# Fitting an antibody to a DUF6457 domain

The antibody covered a largely helical surface of a DUF6457 domain-containing protein from Actinomycetes. Charged and hydrophobic side chains lay side by side there, next to a short loop joining two helices.

Target sequence: MRGDETEKMAAMNRWLDAVCAELEVDRSVMDANSAALLRLISDVAHGPSRPGAPLTAFLVGLAGASAPGPAAPAVGERIEKVSRLVESWPGAGAPA

Starting antibody Fv: VH: EVKLVESGEGLVKPGGSLKLSCAASGFTLEDSYSSWVRQTPEKRLDWVAYIGRSRNLIYYADTVKGRFTISRDNARNTLYLQMSSLKSEDTAMYYCTREEGYYIDDTGNVWGTGTTVTVSS VL: DIVMTQSQKFMSTSVGDRVSVTCKASQNLLDDVAWYQQKSGQSPKVVIYSASSRYSGVPDRFTGSGSGTDFTLTISNVQSEDLAEYFCHQDFSQPYTFGGGTKLEIK

Predicted structure:
Amino acid sequence: MRGDETEKMAAMNRWLDAVCAELEVDRSVMDANSAALLRLISDVAHGPSRPGAPLTAFLVGLAGASAPGPAAPAVGERIEKVSRLVESWPGAGAPA
Amino acid sequence: EVKLVESGEGLVKPGGSLKLSCAASGFTLEDSYSSWVRQTPEKRLDWVAYIGRSRNLIYYADTVKGRFTISRDNARNTLYLQMSSLKSEDTAMYYCTREEGYYIDDTGNVWGTGTTVTVSS
Amino acid sequence: DIVMTQSQKFMSTSVGDRVSVTCKASQNLLDDVAWYQQKSGQSPKVVIYSASSRYSGVPDRFTGSGSGTDFTLTISNVQSEDLAEYFCHQDFSQPYTFGGGTKLEIK
Repeated sequence: MRGDETEKMAAMNRWLDAVCAELEVDRSVMDANSAALLRLISDVAHGPSRPGAPLTAFLVGLAGASAPGPAAPAVGERIEKVSRLVESWPGAGAPA
Repeated sequence: EVKLVESGEGLVKPGGSLKLSCAASGFTLEDSYSSWVRQTPEKRLDWVAYIGRSRNLIYYADTVKGRFTISRDNARNTLYLQMSSLKSEDTAMYYCTREEGYYIDDTGNVWGTGTTVTVSS
Repeated sequence: DIVMTQSQKFMSTSVGDRVSVTCKASQNLLDDVAWYQQKSGQSPKVVIYSASSRYSGVPDRFTGSGSGTDFTLTISNVQSEDLAEYFCHQDFSQPYTFGGGTKLEIK
């Protein structure tokens, strides 16, 4: 598809490996959720708030870590919940 | 080649209706963030309407709310602007645009060539 | 809605000069401002994004600066092909809005 897209994804994954090692976080939560999370924060940046996009990712992680049970599905469920919030945000989806 | 081509130009009387189309090629509108932007005869750029990747994520400028409807046909890869209750101040060149992608996304900002809407008696 | 104000509608300059186009926002936008160039008979095109980053293919004589509410596009060593109208634009939050434009005339 896009050649430099593959290189960017590889660079991202090397960085995330290092971050997970530094913070002692299991890489599996990112393996399961990174694509959906990137799509969510792109939607936030293009609609409700561009500066809010990375902060939304932080809040999803915080809420997922506080939930009972395995982190990967907990984070995934919260991504979906916030995606629905984006679609219901004042002005979104509302015909004039 | 990434391309946006508007069509549907017209001369319309006040109170009339017109539907603009924007055909996209080289990329998928369903994976993109799209807008209609108009340029008045005075050269002012007015954002008009926005549709996100979800067809439910829609915003309108206050000046067109209730009169204009943005929509997207994913199968035809085409963006639409249905205009009704047209006013003389709606006279403009109408552009469809693709917004720049998410930071690591290689998609850039794209504008069409524009289509003219004239509203006069 | 976020209001973007370009107080000068026209500016005149000479080839080789340095010119600055200003834009003021009605609220803090951080760095979420772009600058568009529109030459006669053409669609607008982005030259600066995120307040100071040049778009691919834009000459380094174009420089964006500022943050918060006050933003500036500076063109050094102005060339005849820089004759255009320049608009600031905010992508901080929908609805995105444009400044009123500044037309650069070259003597």

None of these antibodies was made or assayed, and all structures and binding outcomes are computed predictions. Residues are numbered sequentially along each chain, without an antibody numbering scheme.

In the starting model, heavy-chain Y33 hydrogen-bonded to target S42 and D43, while CDR-H3 reached target K8, M9 and L38. Light-chain D91 formed a salt bridge with target R50. Each variant was built on, and compared with, the best design so far, called the current lead.

## Aromatic side chains around the site

Variant 1, light-chain F92Y, was expected to bind about as well as the starting design. Both residues rested against target P51 and made a backbone hydrogen bond with target R50. The added hydroxyl found no new partner, and the edit was not kept.

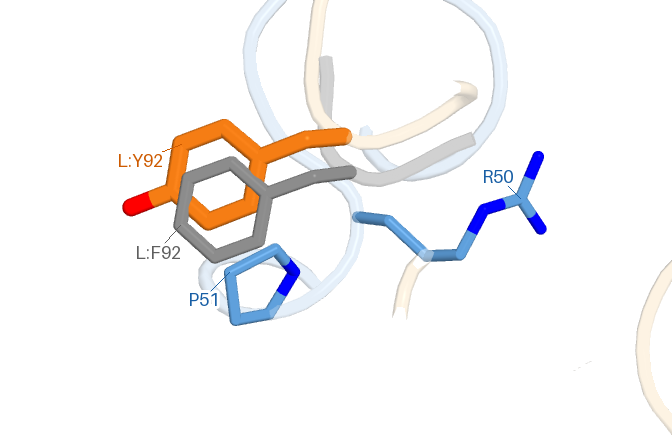
Light-chain F92Y beside target R50 and P51, with the old side chain in gray, the new one in orange and target residues in blue. Throughout, dashed lines are the polar contacts of just the one model drawn; the text follows the consensus of the predictions, so the two can differ.

Heavy-chain Y59W, in variant 2, left predicted binding about the same. The CDR-H2 tyrosine lay against target G47, G91 and A92, and the larger tryptophan also reached P48 and W89. Covering more surface brought no clear benefit, so tyrosine stayed.

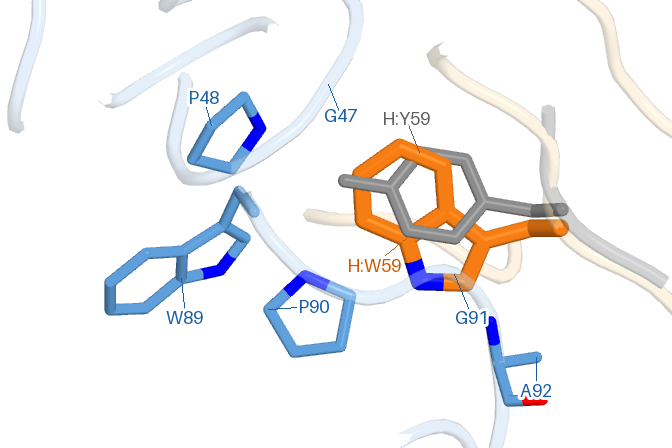
Heavy-chain Y59W with target G47, P48 and W89 through A92.

Variant 3 combined heavy-chain Y103F with light-chain F92Y and was expected to be an equivalent binder. Heavy-chain Y103 had no lasting contact, whereas phenylalanine settled against target L38, I41 and S42. Light-chain position 92 behaved as before. Since F92Y alone had been neutral, the new hydrophobic contact apparently added little, and neither edit was retained.

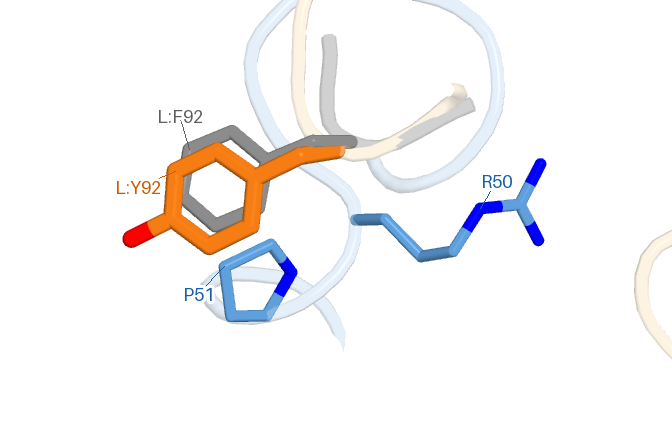
Light-chain F92Y, one of this variant's edits, beside target R50 and P51.

## CDR-H2 and the C-terminal helix

With heavy-chain N56R and L57N, variant 4 was expected to be a stronger binder. Heavy-chain N56 had only grazed target E87, A92 and G93, but the longer, positive arginine formed a salt bridge with E87. Next door, asparagine gave up leucine's close fit against target V86. Hydrogen bonds to the target backbone at R39, A45 and H46 were also lost.

The new charge pair may have outweighed these losses, although neither edit was tried alone. Both entered the current lead.

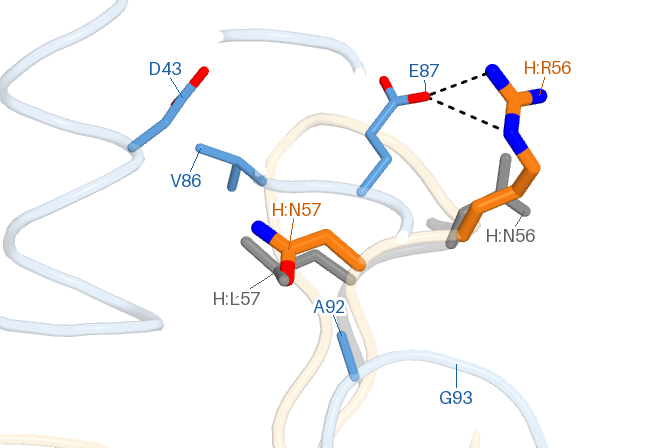
Heavy-chain N56R and L57N with target D43, V86, E87, A92 and G93.

## CDR-H3 and the helical face

Variant 5 carried heavy-chain Y103A and light-chain S93T, and the prediction was a stronger binder. Heavy-chain Y103 had merely brushed target R2 and K8, while alanine's backbone hydrogen-bonded to K8. Light-chain position 93 stayed at the fringe, near target P48. Elsewhere, heavy-chain Y50 and E99 gained contact with target G47 and H46, respectively, as the light chain lost some contact with target G47 and P51.

Removing a bulky ring may have let CDR-H3 settle better, but the threonine could also have contributed. Both edits were carried forward.

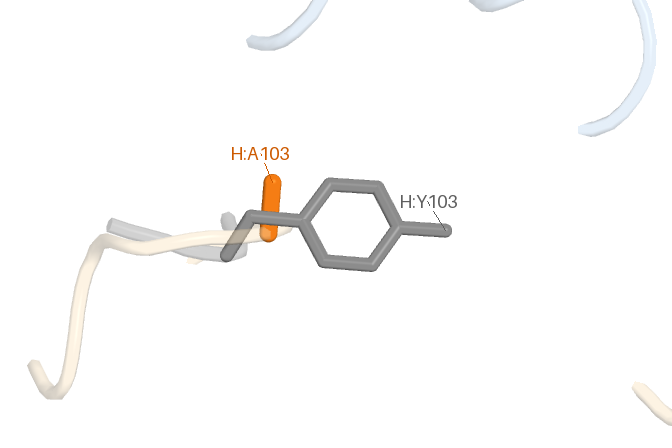
Heavy-chain Y103A, with no target residue near enough to be drawn.

Heavy-chain A103D and I104K, in variant 6, were expected to give a much weaker binder. Heavy-chain I104 had nestled against target K8, M9 and L38, and the backbones at both edited positions had hydrogen-bonded to K8. These contacts vanished, as did the salt bridge from heavy-chain D106 to target K8. The new aspartate paired with target R39, but the lysine placed a positive charge near that same arginine. One new salt bridge seemed a poor exchange for the loop's original seat, and the variant was dropped.

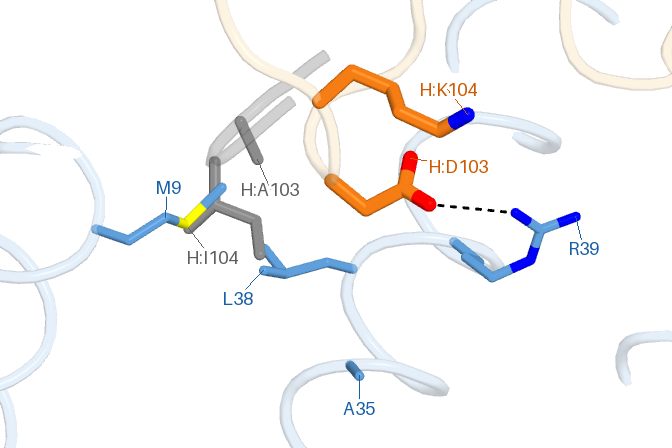
Heavy-chain A103D and I104K near target M9, A35, L38 and R39, with the old binder laid onto the new pose.

Variant 7, heavy-chain Y102D, was expected to be a weaker binder. Tyrosine had spread across target I41, S42, A45 and A53, a mostly nonpolar patch. Aspartate reached only S42, and its hydrogen bond there probably could not replace the ring's broad contact. The current lead kept tyrosine.

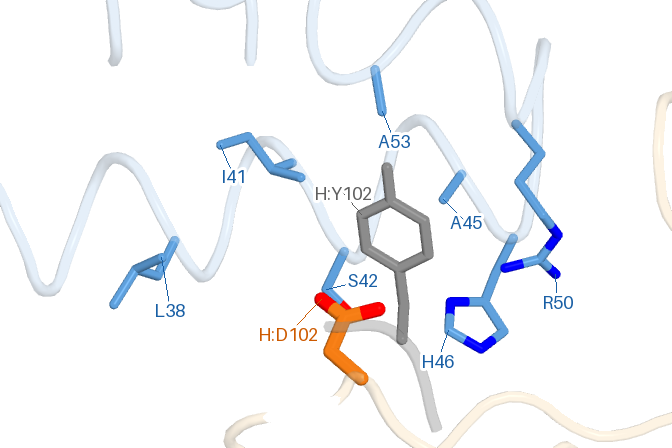
Heavy-chain Y102D among target residues including I41, S42, A45 and A53.

For variant 8, heavy-chain R53K with Y102M, the expectation was a far weaker binder. In the current lead, heavy-chain R53 in CDR-H2 formed a salt bridge with target D43 and lay along target R39, despite their like charges. Heavy-chain Y102 covered its nonpolar patch. The variant could not be placed reliably on the target, so contacts could not explain the decline or assign it to either edit. Both were discarded.

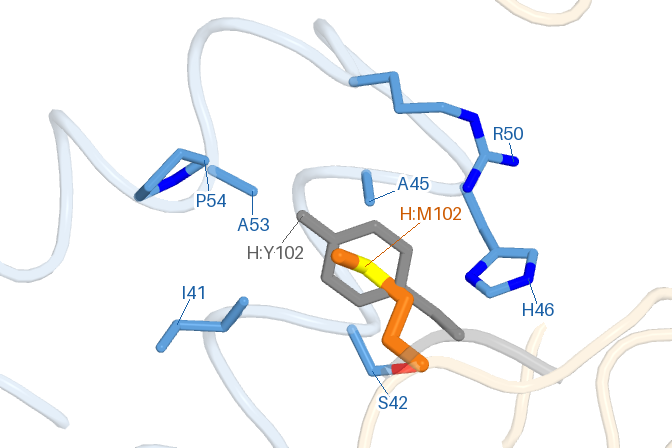
Heavy-chain Y102M with target residues including I41, A45, R50 and A53.

Variant 9 contained only heavy-chain I104V and was expected to be a much weaker binder. Valine is just one carbon smaller, yet it held none of isoleucine's contacts with target K8, M9 and L38. The neighboring heavy-chain A103 also lost its backbone hydrogen bond to target K8. Isoleucine was retained, and this isolated edit suggested that its particular size and shape helped seat the loop.

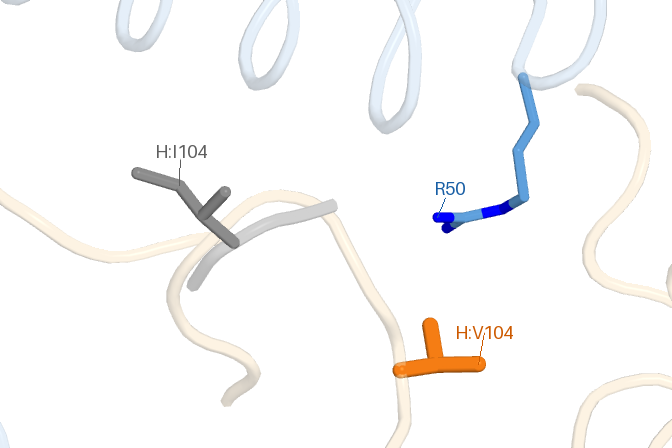
Heavy-chain I104V and target R50, with the old binder laid onto the new pose.

Heavy-chain R53P and I104L made variant 10 a far weaker predicted binder, and it was set aside. No dependable binding geometry emerged. Proline cannot reproduce arginine's salt bridge with target D43, and leucine branches differently from the isoleucine that had fitted against target M9. Either change, or both, could have been responsible.

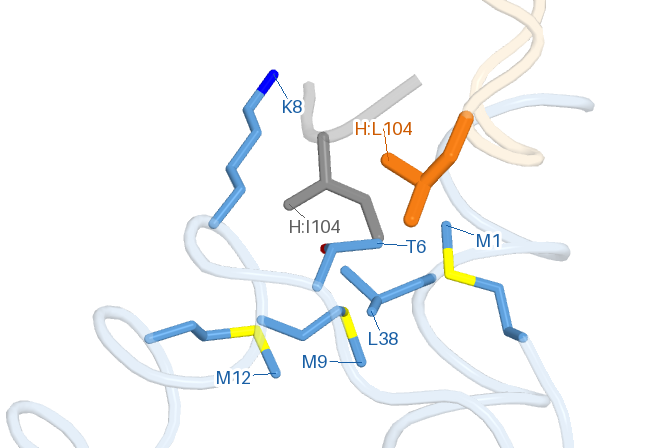
Heavy-chain I104L near target residues including K8, M9, M12 and L38, with the variant laid onto the earlier design's pose.

Variant 11 introduced heavy-chain E100M and was expected to be a stronger binder. Glutamate and methionine made the same backbone hydrogen bond to target H46, so direct contacts did not explain the gain. Farther away, heavy-chain Y59 met target P90, and light-chain Y96 regained a hydrogen bond to target R50. Removing a charge that had no target partner may have helped indirectly. This variant became the current lead.

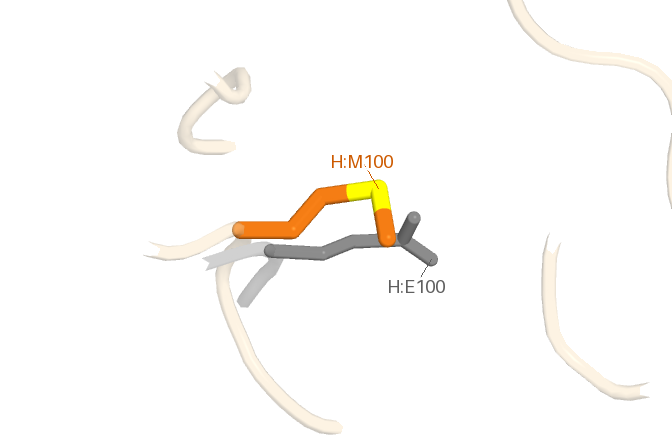
Heavy-chain E100M, with no target residue close enough to show.

## The central histidine and its surroundings

Pairing heavy-chain S34T with light-chain Y96R, variant 12 was expected to bind more strongly. Neither serine nor threonine at heavy-chain position 34 made sustained contact with the target. The light-chain arginine preserved a hydrogen bond to the backbone of target H46, but traded tyrosine's bond to target R50 for a normally unfavorable approach between positive charges.

Elsewhere, heavy-chain E99 and M100 lost contacts with target H46, while heavy-chain N57 gained hydrogen bonds to the backbone of target V86 and E87. That distant adjustment may account for a gain that the local chemistry did not explain. Both edits were kept, with their separate contributions unknown.

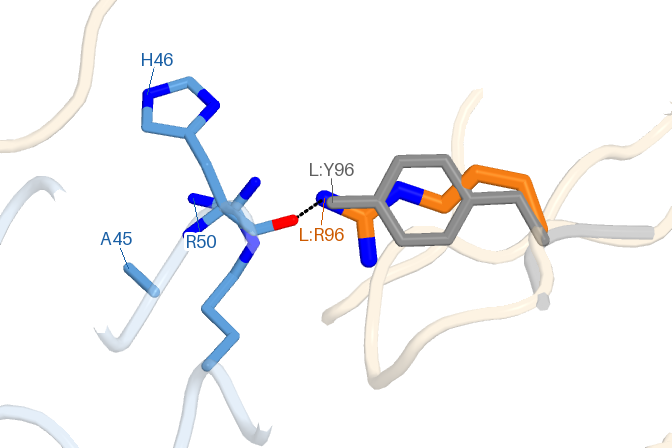
Light-chain Y96R beside target A45, H46 and R50.

## Near the target's prolines

Variant 13, heavy-chain I58R, was expected to be neither a stronger nor a weaker binder. Both side chains only skimmed target W89 and P90, and the added charge found no partner. The current lead was unchanged.

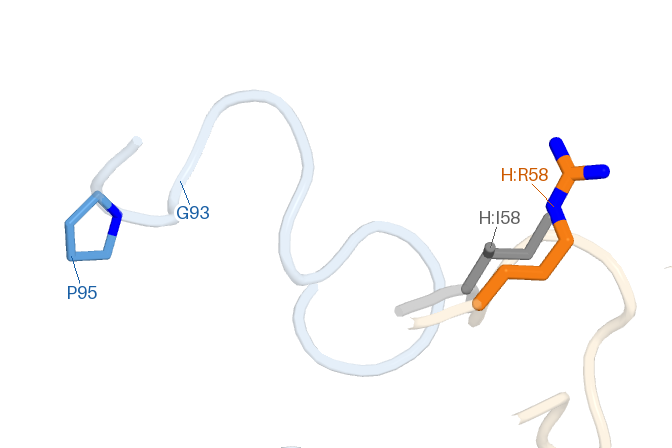
Heavy-chain I58R with target G93 and P95.

Light-chain L30V, in variant 14, made little difference to predicted binding. The CDR-L1 leucine had only a glancing contact with target P51, so presumably little was lost when the shorter valine failed to hold it. Leucine stayed.

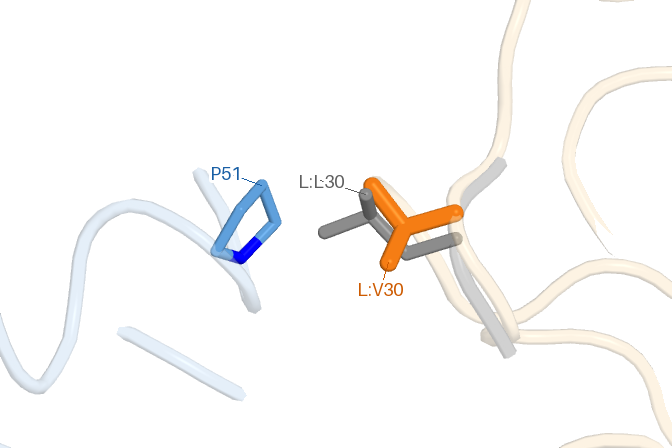
Light-chain L30V beside target P51.

## Along CDR-H3

Variant 15 joined heavy-chain G101D with I104T and was expected to be a weaker binder. Glycine had lightly touched target H46, and aspartate instead hydrogen-bonded to target S42, while heavy-chain Y33 lost its own bond to that serine. The smaller, polar threonine only grazed target K8, where isoleucine had fitted against both K8 and M9. Heavy-chain Y102 also lost contact with target I41. Poorer hydrophobic contact was a plausible cause, though the edits were not separated, and neither was kept.

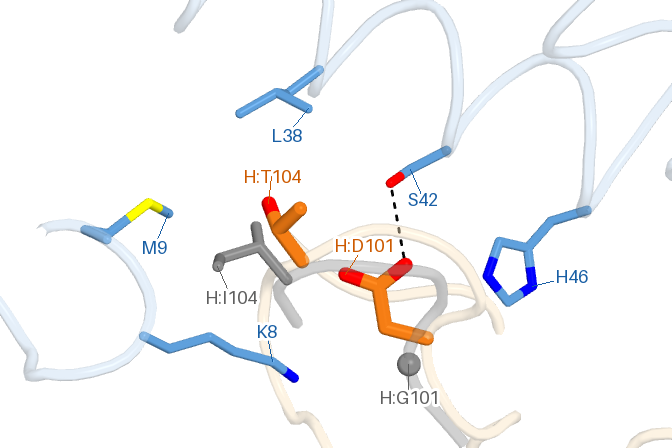
Heavy-chain G101D and I104T with target K8, M9, L38, S42 and H46.

## The whole interface

Variant 12 was the best design overall and was expected to be a much stronger binder than the starting antibody, with a confidently modelled interface. It carried heavy-chain S34T, N56R, L57N, E100M and Y103A, together with light-chain S93T and Y96R.

Final antibody Fv: VH: EVKLVESGEGLVKPGGSLKLSCAASGFTLEDSYTSWVRQTPEKRLDWVAYIGRSRRNIYYADTVKGRFTISRDNARNTLYLQMSSLKSEDTAMYYCTREMGYAIDDTGNVWGTGTTVTVSS VL: DIVMTQSQKFMSTSVGDRVSVTCKASQNLLDDVAWYQQKSGQSPKVVIYSASSRYSGVPDRFTGSGSGTDFTLTISNVQSEDLAEYFCHQDFTQPRTFGGGTKLEIK

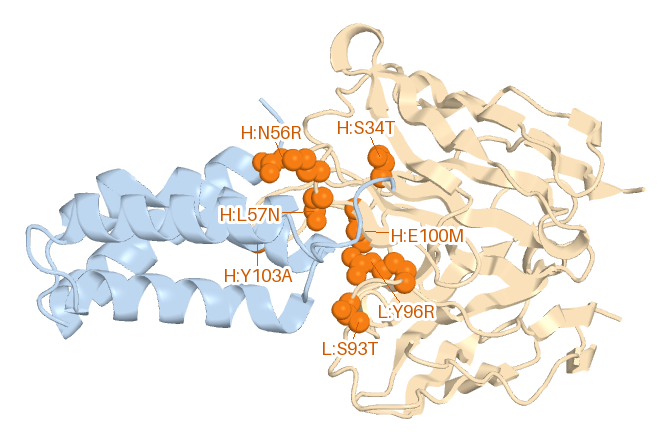
The final complex, with the target in pale blue, the antibody in pale orange and side chains that differ from the start as orange spheres.

The predictions favored well-fitted hydrophobic side chains in CDR-H3: isoleucine at heavy-chain 104 against target K8 and M9, and tyrosine at heavy-chain 102 across target I41, A45 and A53. They also preferred methionine to glutamate at heavy-chain 100. Alanine at heavy-chain 103, arginine and asparagine at heavy-chain 56 and 57 near target E87, and arginine at light-chain 96 were supported only as parts of paired edits.

The favored design also held salt bridges from heavy-chain R53 to target D43, heavy-chain D106 to target K8, and light-chain D91 to target R50, along with hydrogen bonds from heavy-chain Y33 to target S42 and D43. None of these antibody positions was edited alone.

Enlarging aromatic side chains or altering glancing contacts at the rim brought little predicted gain. Above all, the predictions argued against trading the nonpolar contacts of CDR-H3 for charged or polar ones, and against shortening heavy-chain I104 even by a single carbon.